Changing an Antibody Fv Against a Streptococcus TRCF-like Domain Protein

Target, the TRCF-like domain protein: MIDRFGEYPDVVAFLLEIGLIKFYLDQVFVQLIERKQQSVVVRFEKISQRFFLTQDYFEALSVTDLQARISENKGLIEVIFNVKNKKDYKILEELLQFSEKLVEIKNQKKDC

Starting Fv, numbered sequentially along each chain: VH: QVQLVQSGAEVKKPGASVKVSCKASGYTFTNYSMHWVRQAPGQGLEWMGNIFPKKGLTNYAEKFKNRVTMTRDTSISTAYMELSRLRSDDTAVYYCARTTKDYALKYWGQGTLVTVSS VL: DIVMTQSPLSLPVTPGEPASISCRSSQNLDYGTDLKPLEWYLQKPGQSPQLLIYKVSKRASGVPDRFSGSGSGTDFTLKISRVEAEDVGVYYCFQNKNLQFTFGQGTKVEIK

A model of the two together, with the target as the first chain:
């Protein structure tokens, strides 16, 4: 479970947004989401690389207000969001936009 | 129909900067990435970078990242590429190009000649 | 960066005859993806470049079926089954696998 979102104005709304984020990210093979001091790390399973080019992660980032970088950890793609000085509800809103966009990108690639 | 219309030719001195514009029409400007590609006289195509217009996220070629700035004005559907500290070997035609959903460069502007000479 | 190397750099042709252009990448473009991140462009004299082929083998709309693309891994080929006078110009391969995209150096096709 995710940790210290104590500034969130409604605990029920907070839990629902986390549930929506997990719903979307499960569809694009997320291995984990981890909050660190000033960052949020989203790590993808290896199989996600069959569906996404690096550009796809970048396009999903392009709809958010969070700065992020794309890196590799032991062969897995990570998207690392800078959340310094961001309120928890804003972080969740932006992660939801990222997650939703990435699902949209994956669904647009169904062909053959 | 998709159109990309670029600003006119420019003549610059070494050390100056140039800003080329690319006005888009015929589609929702914020929905597609815009790329910049240049071509020196008698030479091949060289990719410079791209911008996602909605929030202005940029991705630059390593060769240019310290000298190029890509921006946009969404209110007039216009992308910009600015190249600073110009050298004579920056003389080239500069193109804007819009992607498809498969990231192919389908639509190209007419090109803008930038001449750098003393 | 992924270097794209074309061969030949100059290709004089006789109308009606086939032509073939090779493109080799310095890295395997199929690693970790099924998305086939290789394209071919034609720049006719005095014109902007135009897309011919994307995803290795898919013709862009309006491109005649005498153009075909093939290949995988590091080796890719553009073929013109019967060259016409309007096919003169410079052909470029282009990779979009990662965020650093690169063109080949170009192959100039001209009538003998």
């Amino acid at each position: 479970m995710i940790d210290r979102f104590g500034e969130y104005p409604d605990v029920v709304a907070f839990l629902l947004e986390i549930g929506l984020i997990k719903f979307y990210l499960d569809q694009v093979f997320v291995q984990l989401i981890e909050r660190k001091q000033q960052s949020v790390v989203v790590r993808f399973e290896k199989i996600s690389q069959r569906f996404f080019l690096t550009q796809d992660y970048f396009e999903a980032l392009s709809v958010t207000d969070l700065q992020a970088r794309i890196s590799e950890n032991k062969g897995l793609i990570e998207v690392i969001f800078n959340v310094k000085n961001k309120k928890d509800y804003k972080i969740l809103e932006e992660l939801l936009q990222f997650s939703e966009k990435l699902v949209e990108i994956k669904n647009q690639k169904k062909d053959c | 129909q998709v159109q990309l219309v670029q600003s006119g030719a420019e003549v610059k001195k070494p050390g100056a900067s140039v800003k080329v514009s690319c006005k888009a029409s015929g589609y929702t400007f914020t929905n597609y990435s815009m790329h910049w590609v240049r071509q020196a006289p008698g030479q091949g195509l060289e990719w410079m970078g791209n911008i996602f217009p909605k929030k202005g996220l940029t991705n630059y070629a390593e060769k240019f990242k310290n000298r190029v700035t890509m921006t946009r004005d969404t209110s007039i559907s216009t992308a910009y590429m600015e190249l600073s500290r110009l050298r004579s070997d920056d003389t080239a035609v500069y193109y804007c190009a819009r992607t498809t959903k498969d990231y192919a460069l389908k639509y190209w502007g007419q090109g803008t000649l930038v001449t750098v000479s003393s | 960066d992924i270097v794209m190397t074309q061969s030949p750099l100059s290709l004089p042709v006789t109308p009606g005859e086939p032509a073939s252009i090779s493109c080799r990448s310095s890295q395997n473009l199929d690693y970790g993806t099924d998305l086939k991140p290789l394209e071919w462009y034609l720049q006719k004299p005095g014109q902007s470049p135009q897309l011919l082929i994307y995803k290795v083998s898919k013709r862009a709309s309006g491109v005649p079926d005498r153009f075909s693309g093939s290949g995988s891994g590091t080796d890719f080929t553009l073929k013109i089954s019967r060259v016409e006078a309007e096919d003169v110009g410079v052909y470029y391969c282009f990779q979009n696998k990662n965020l650093q995209f690169t063109f080949g150096q170009g192959t100039k096709v001209e009538i003998k």

All structures and binding outcomes here were computer predictions, not measurements.

1. The first candidate made VL G32D and VL K97L in the starting design, its parent. Gly32 had grazed target Gln49 and Arg50, and Lys97 target Leu53 and Thr54. The predicted binding outcome, relative to the parent, was a large loss. No reliable pose emerged, so the cause remained unclear, and neither change was kept.

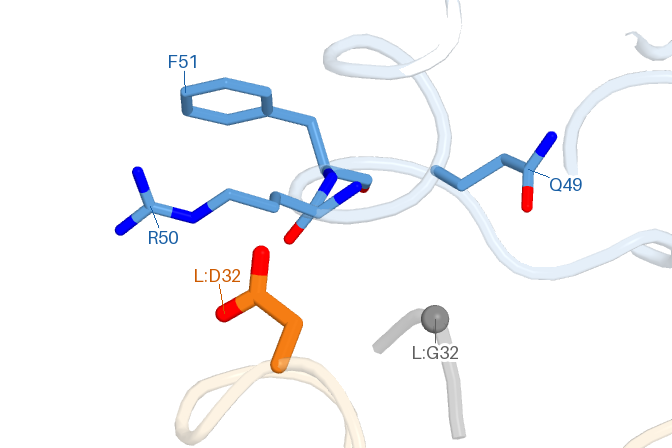
VL G32D overlaid on the parent's pose near target Gln49, Arg50 and Phe51, with the old side chain gray, the new one orange and target residues blue. Here and below, any dashes link polar atoms that lie close in one sampled model; a bond that most other predictions lack is treated as absent in the text.

2. VL P37I and VL N96W replaced a proline resting on target Leu53 and an asparagine with a backbone hydrogen bond to target Gln55. With both made, binding was predicted to be far poorer. The model could not place this candidate convincingly. Tryptophan's bulk or the loss of proline's rigidity may have disturbed the loops.

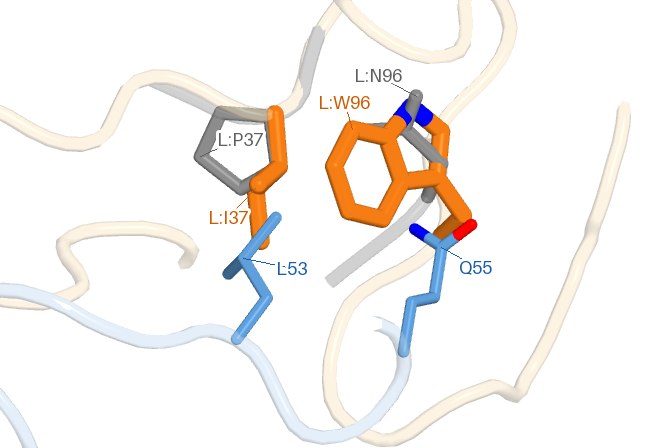
VL N96W and P37I overlaid on the parent's pose, with target Leu53 and Gln55.

3. VL G32D was paired with VL L35V. Gly32 had lain at the edge of the interface, whereas Leu35 packed against target Phe51, Phe52, Leu53 and Lys109. The candidate was expected to bind less tightly. The pose shifted: Asp32 formed a salt bridge with target Arg50, but Val35 lost both phenylalanines, and VH Phe52 lost target Glu59 and Ser62. The new contacts apparently did not repay the lost packing.

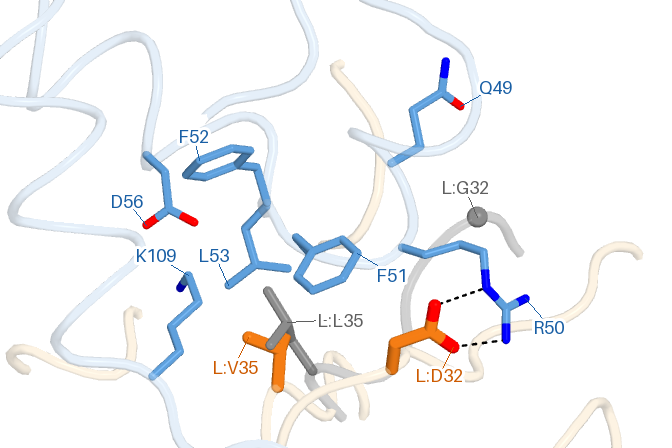
VL L35V and G32D among target residues including Arg50, Phe51, Phe52 and Leu53.

4. VH K55Q accompanied VL L35Y. Lys55 had touched target Ser62 and Val63 and formed a salt bridge with target Asp65; Leu35 had occupied the patch around target Phe52. Against the parent, the computed result was a large loss. With no dependable pose, lost charge and added bulk were both plausible causes.

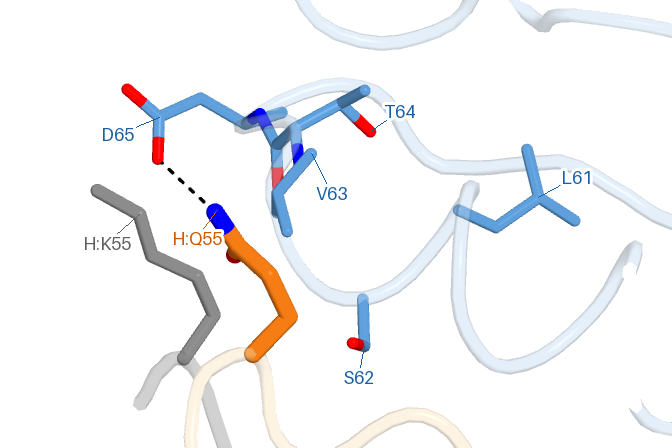
VH K55Q beside target Ser62, Val63, Thr64 and Asp65.

5. VL D34P and VL N98G replaced an aspartate salt-bridged to target Arg50 and an asparagine skimming target Thr54 and Gln55. Modelled binding was better, and this candidate became the parent. Pro34 made no lasting contact, but Gly98 gained a backbone hydrogen bond to target Thr54. VH Lys55 exchanged its salt bridge for hydrogen bonds to target Thr64 and the Leu66 backbone. Proline may have stiffened CDR-L1 while glycine let CDR-L3 approach, though their contributions could not be separated.

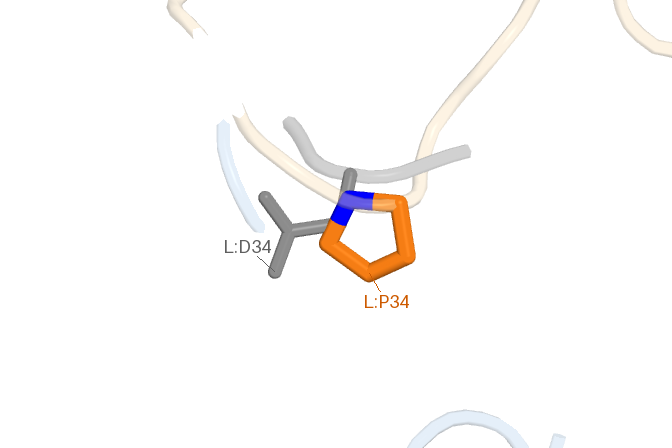
VL D34P, with the old binder overlaid on the new pose and no target residue near enough to draw.

6. VH T58I came with VL L35T. Thr58 had only brushed target Phe58, while Leu35 now packed against target Arg50 through Leu53 and Lys109. The candidate was expected to bind about as tightly as the parent, which was retained. Ile58 stayed peripheral. Thr35 lost target Lys109 but hydrogen-bonded to the backbone of target Gln49 and Arg50, perhaps compensating for its smaller nonpolar surface.

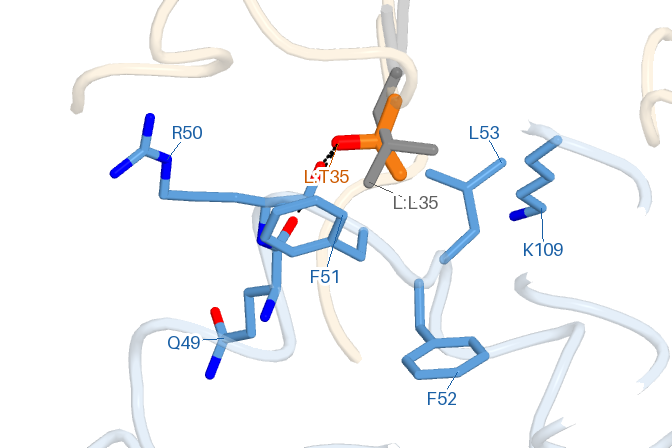
VL L35T with target Gln49 through Leu53 and Lys109.

7. VH K55V and VH Y103S altered two polar contacts. Lys55 had hydrogen-bonded to the backbone of target Leu61, Thr64 and Leu66. Tyr103 had packed on target Leu53, Gln55 and Asp56, also hydrogen-bonding to Asp56. The predicted outcome was a heavy loss. No trustworthy pose was found; presumably the shorter side chains could not reach these partners.

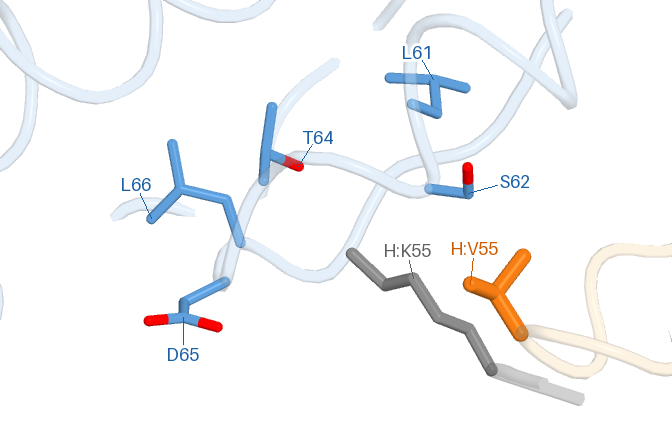
VH K55V near target Leu61, Ser62, Thr64, Asp65 and Leu66.

8. VH K54D reversed a charge lying just within reach of target Ser62, and VL L35V shortened the leucine on the patch around target Phe52. Binding was predicted to be comparable, and the parent stayed. Asp54 remained marginal, and Val35 kept all of leucine's partners, unlike in candidate 3. Valine's fit therefore seemed to depend on its surroundings.

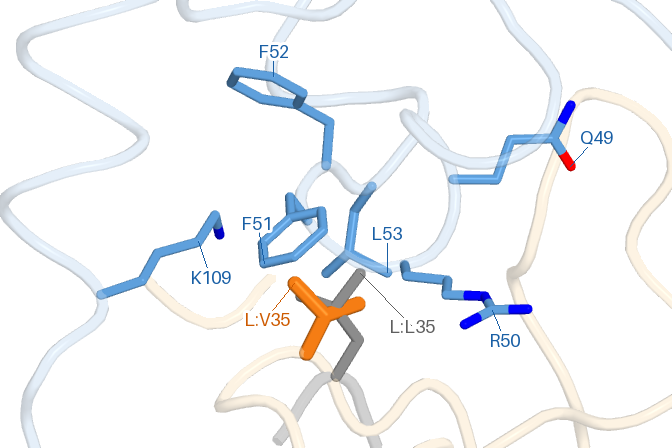
VL L35V with target Gln49 through Leu53 and Lys109.

9. VH F52M replaced a ring lying against target Gln55 and Phe58, while VL L35G removed the leucine side chain from its patch. The candidate was expected to bind less tightly. Met52 held only target Phe58, and Gly35 made no persistent contact. Lost packing at either site could have been responsible.

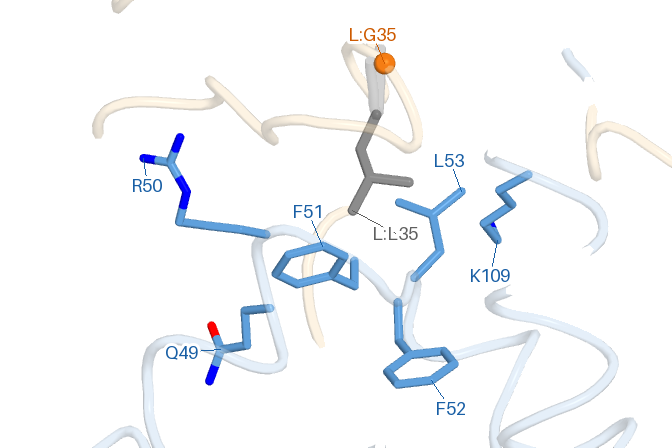
VL L35G facing target Gln49 through Leu53 and Lys109.

10. VL Y31A and VL P37L changed residues packed on target Arg50 and Leu53, respectively. Compared with the parent, the modelled outcome was a large loss. Leu37 still touched target Leu53, but both Ala31 and VL Leu35 lost target Arg50, and VH Lys55 lost two hydrogen bonds. The tyrosine, the proline or both may have held CDR-L1 in shape.

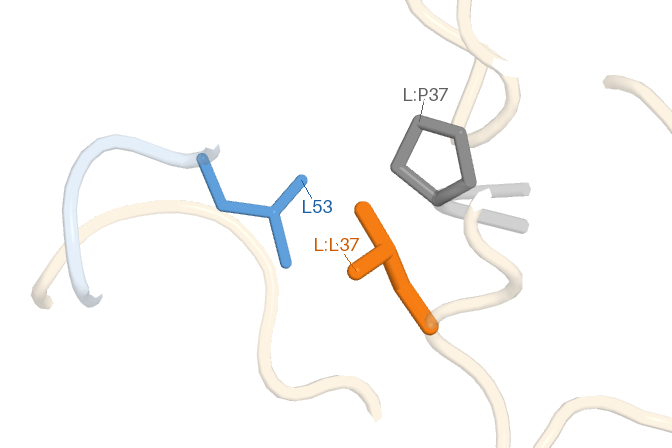
VL P37L beside target Leu53.

11. VH S33T enlarged a serine that grazed target Gln55, and VH Y103N replaced the tyrosine spanning target Leu53, Gln55 and Asp56. Binding was predicted to be poorer. Thr33 stayed marginal, and Asn103 kept only target Leu53. A new salt bridge from VH Lys101 to target Glu59 apparently could not replace the ring's packing and hydrogen bond.

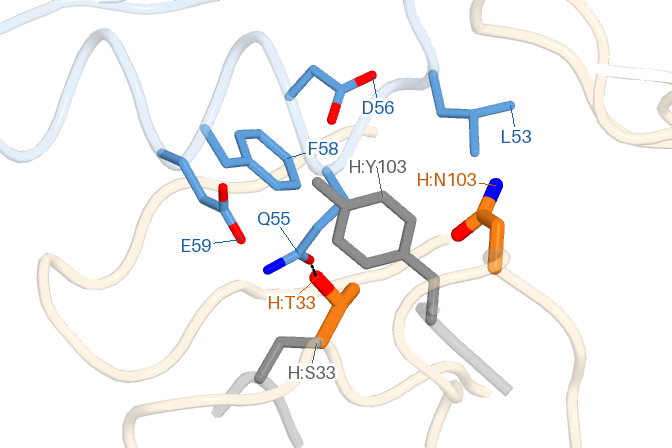
VH Y103N and S33T with target Leu53, Gln55, Asp56, Phe58 and Glu59.

12. VH F52Y was combined with VL G32D. Phe52 had packed on target Gln55 and Phe58, and Gly32 had no stable contact in this parent. The candidate was expected to bind more tightly and became the new parent. Tyr52 lay against target Phe58 and Glu59, while Asp32 barely reached target Arg50. A ring with a polar tip plausibly suited those aromatic and acidic neighbors, although the aspartate might also have helped.

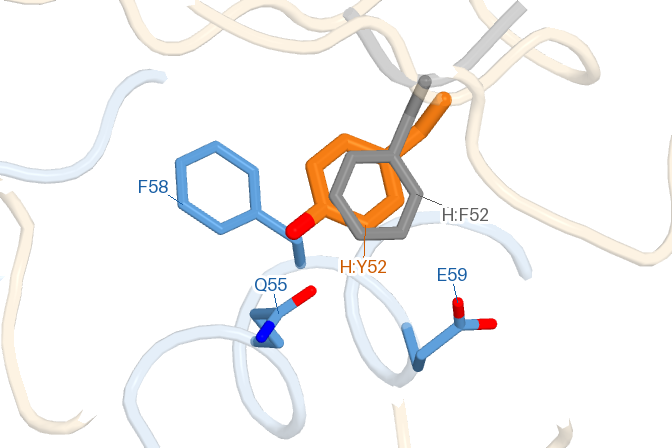
VH F52Y with target Gln55, Phe58 and Glu59.

13. VH Y52N and VH K55E replaced the ring on target Phe58 and Glu59 and the lysine bonded to the backbone of target Leu61, Thor64 and Leu66. The computed outcome was a large loss against the parent. Asn52 only skimmed the target, and Glu55 placed a negative charge near target Asp65. Repulsion probably compounded the lost packing and hydrogen bonds.

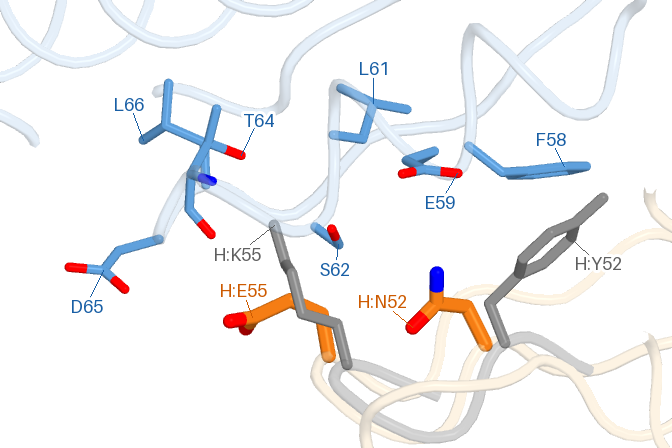
VH K55E and Y52N near target Phe58, Glu59, Leu61, Thr64 and Asp65.

14. VH Y52F removed the hydroxyl from the ring on target Phe58 and Glu59, and VH T58I changed the threonine bordering target Phe58. Binding was predicted to be poorer. Phe52 returned to target Gln55 and Phe58, and both it and VH Tyr103 lost target Glu59. Because Ile58 remained peripheral and had been tolerated in candidate 6, the missing hydroxyl was the likelier cause.

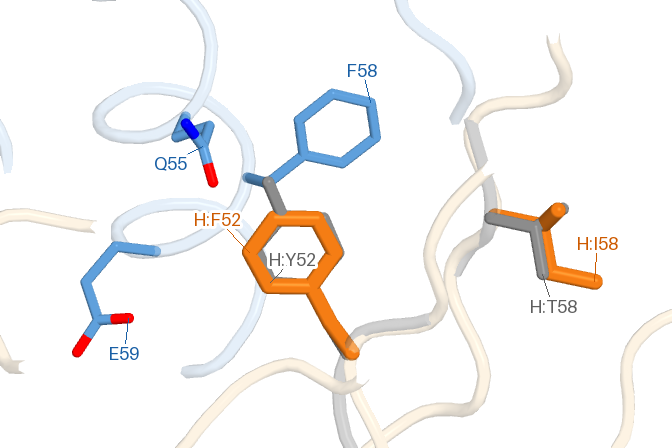
VH Y52F and T58I with target Gln55, Phe58 and Glu59.

Candidate 12 was the best design, carrying VH F52Y and VL G32D, D34P and N98G. It had a confidently modelled interface and was predicted to bind far better than the start.

Final sequence: VH: QVQLVQSGAEVKKPGASVKVSCKASGYTFTNYSMHWVRQAPGQGLEWMGNIYPKKGLTNYAEKFKNRVTMTRDTSISTAYMELSRLRSDDTAVYYCARTTKDYALKYWGQGTLVTVSS VL: DIVMTQSPLSLPVTPGEPASISCRSSQNLDYDTPLKPLEWYLQKPGQSPQLLIYKVSKRASGVPDRFSGSGSGTDFTLKISRVEAEDVGVYYCFQNKGLQFTFGQGTKVEIK

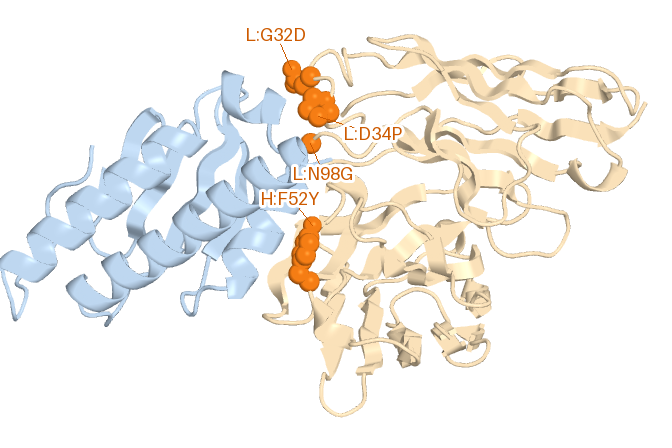
The final complex, with the target pale blue, the binder pale orange and side chains differing from the start as orange spheres.

The predictions favored tyrosines at VH 52 and 103, packed along the target helix from Gln55 to Glu59, and lysine at VH 55 to donate hydrogen bonds to the backbone around target Thr64. VH Leu57, VH Asn59 and VL Leu99 surrounded target Phe58, and VL Phe101 met target Gln55, though these four were never varied. The patch from target Arg50 to Leu53 suited a medium-sized side chain at VL 35: leucine or, in the later pose, valine or threonine. Proline at VL 34 and glycine at VL 98 were favored as a pair, with backbone hydrogen bonds from CDR-L3 to target Thr54.

Since changes always came in pairs, the cautions were tentative. The predictions disfavored negative charge at VH 55 near target Asp65, nonaromatic residues at VH 52 or 103, glycine or tyrosine at VL 35, and replacing VL Tyr31 or Pro37.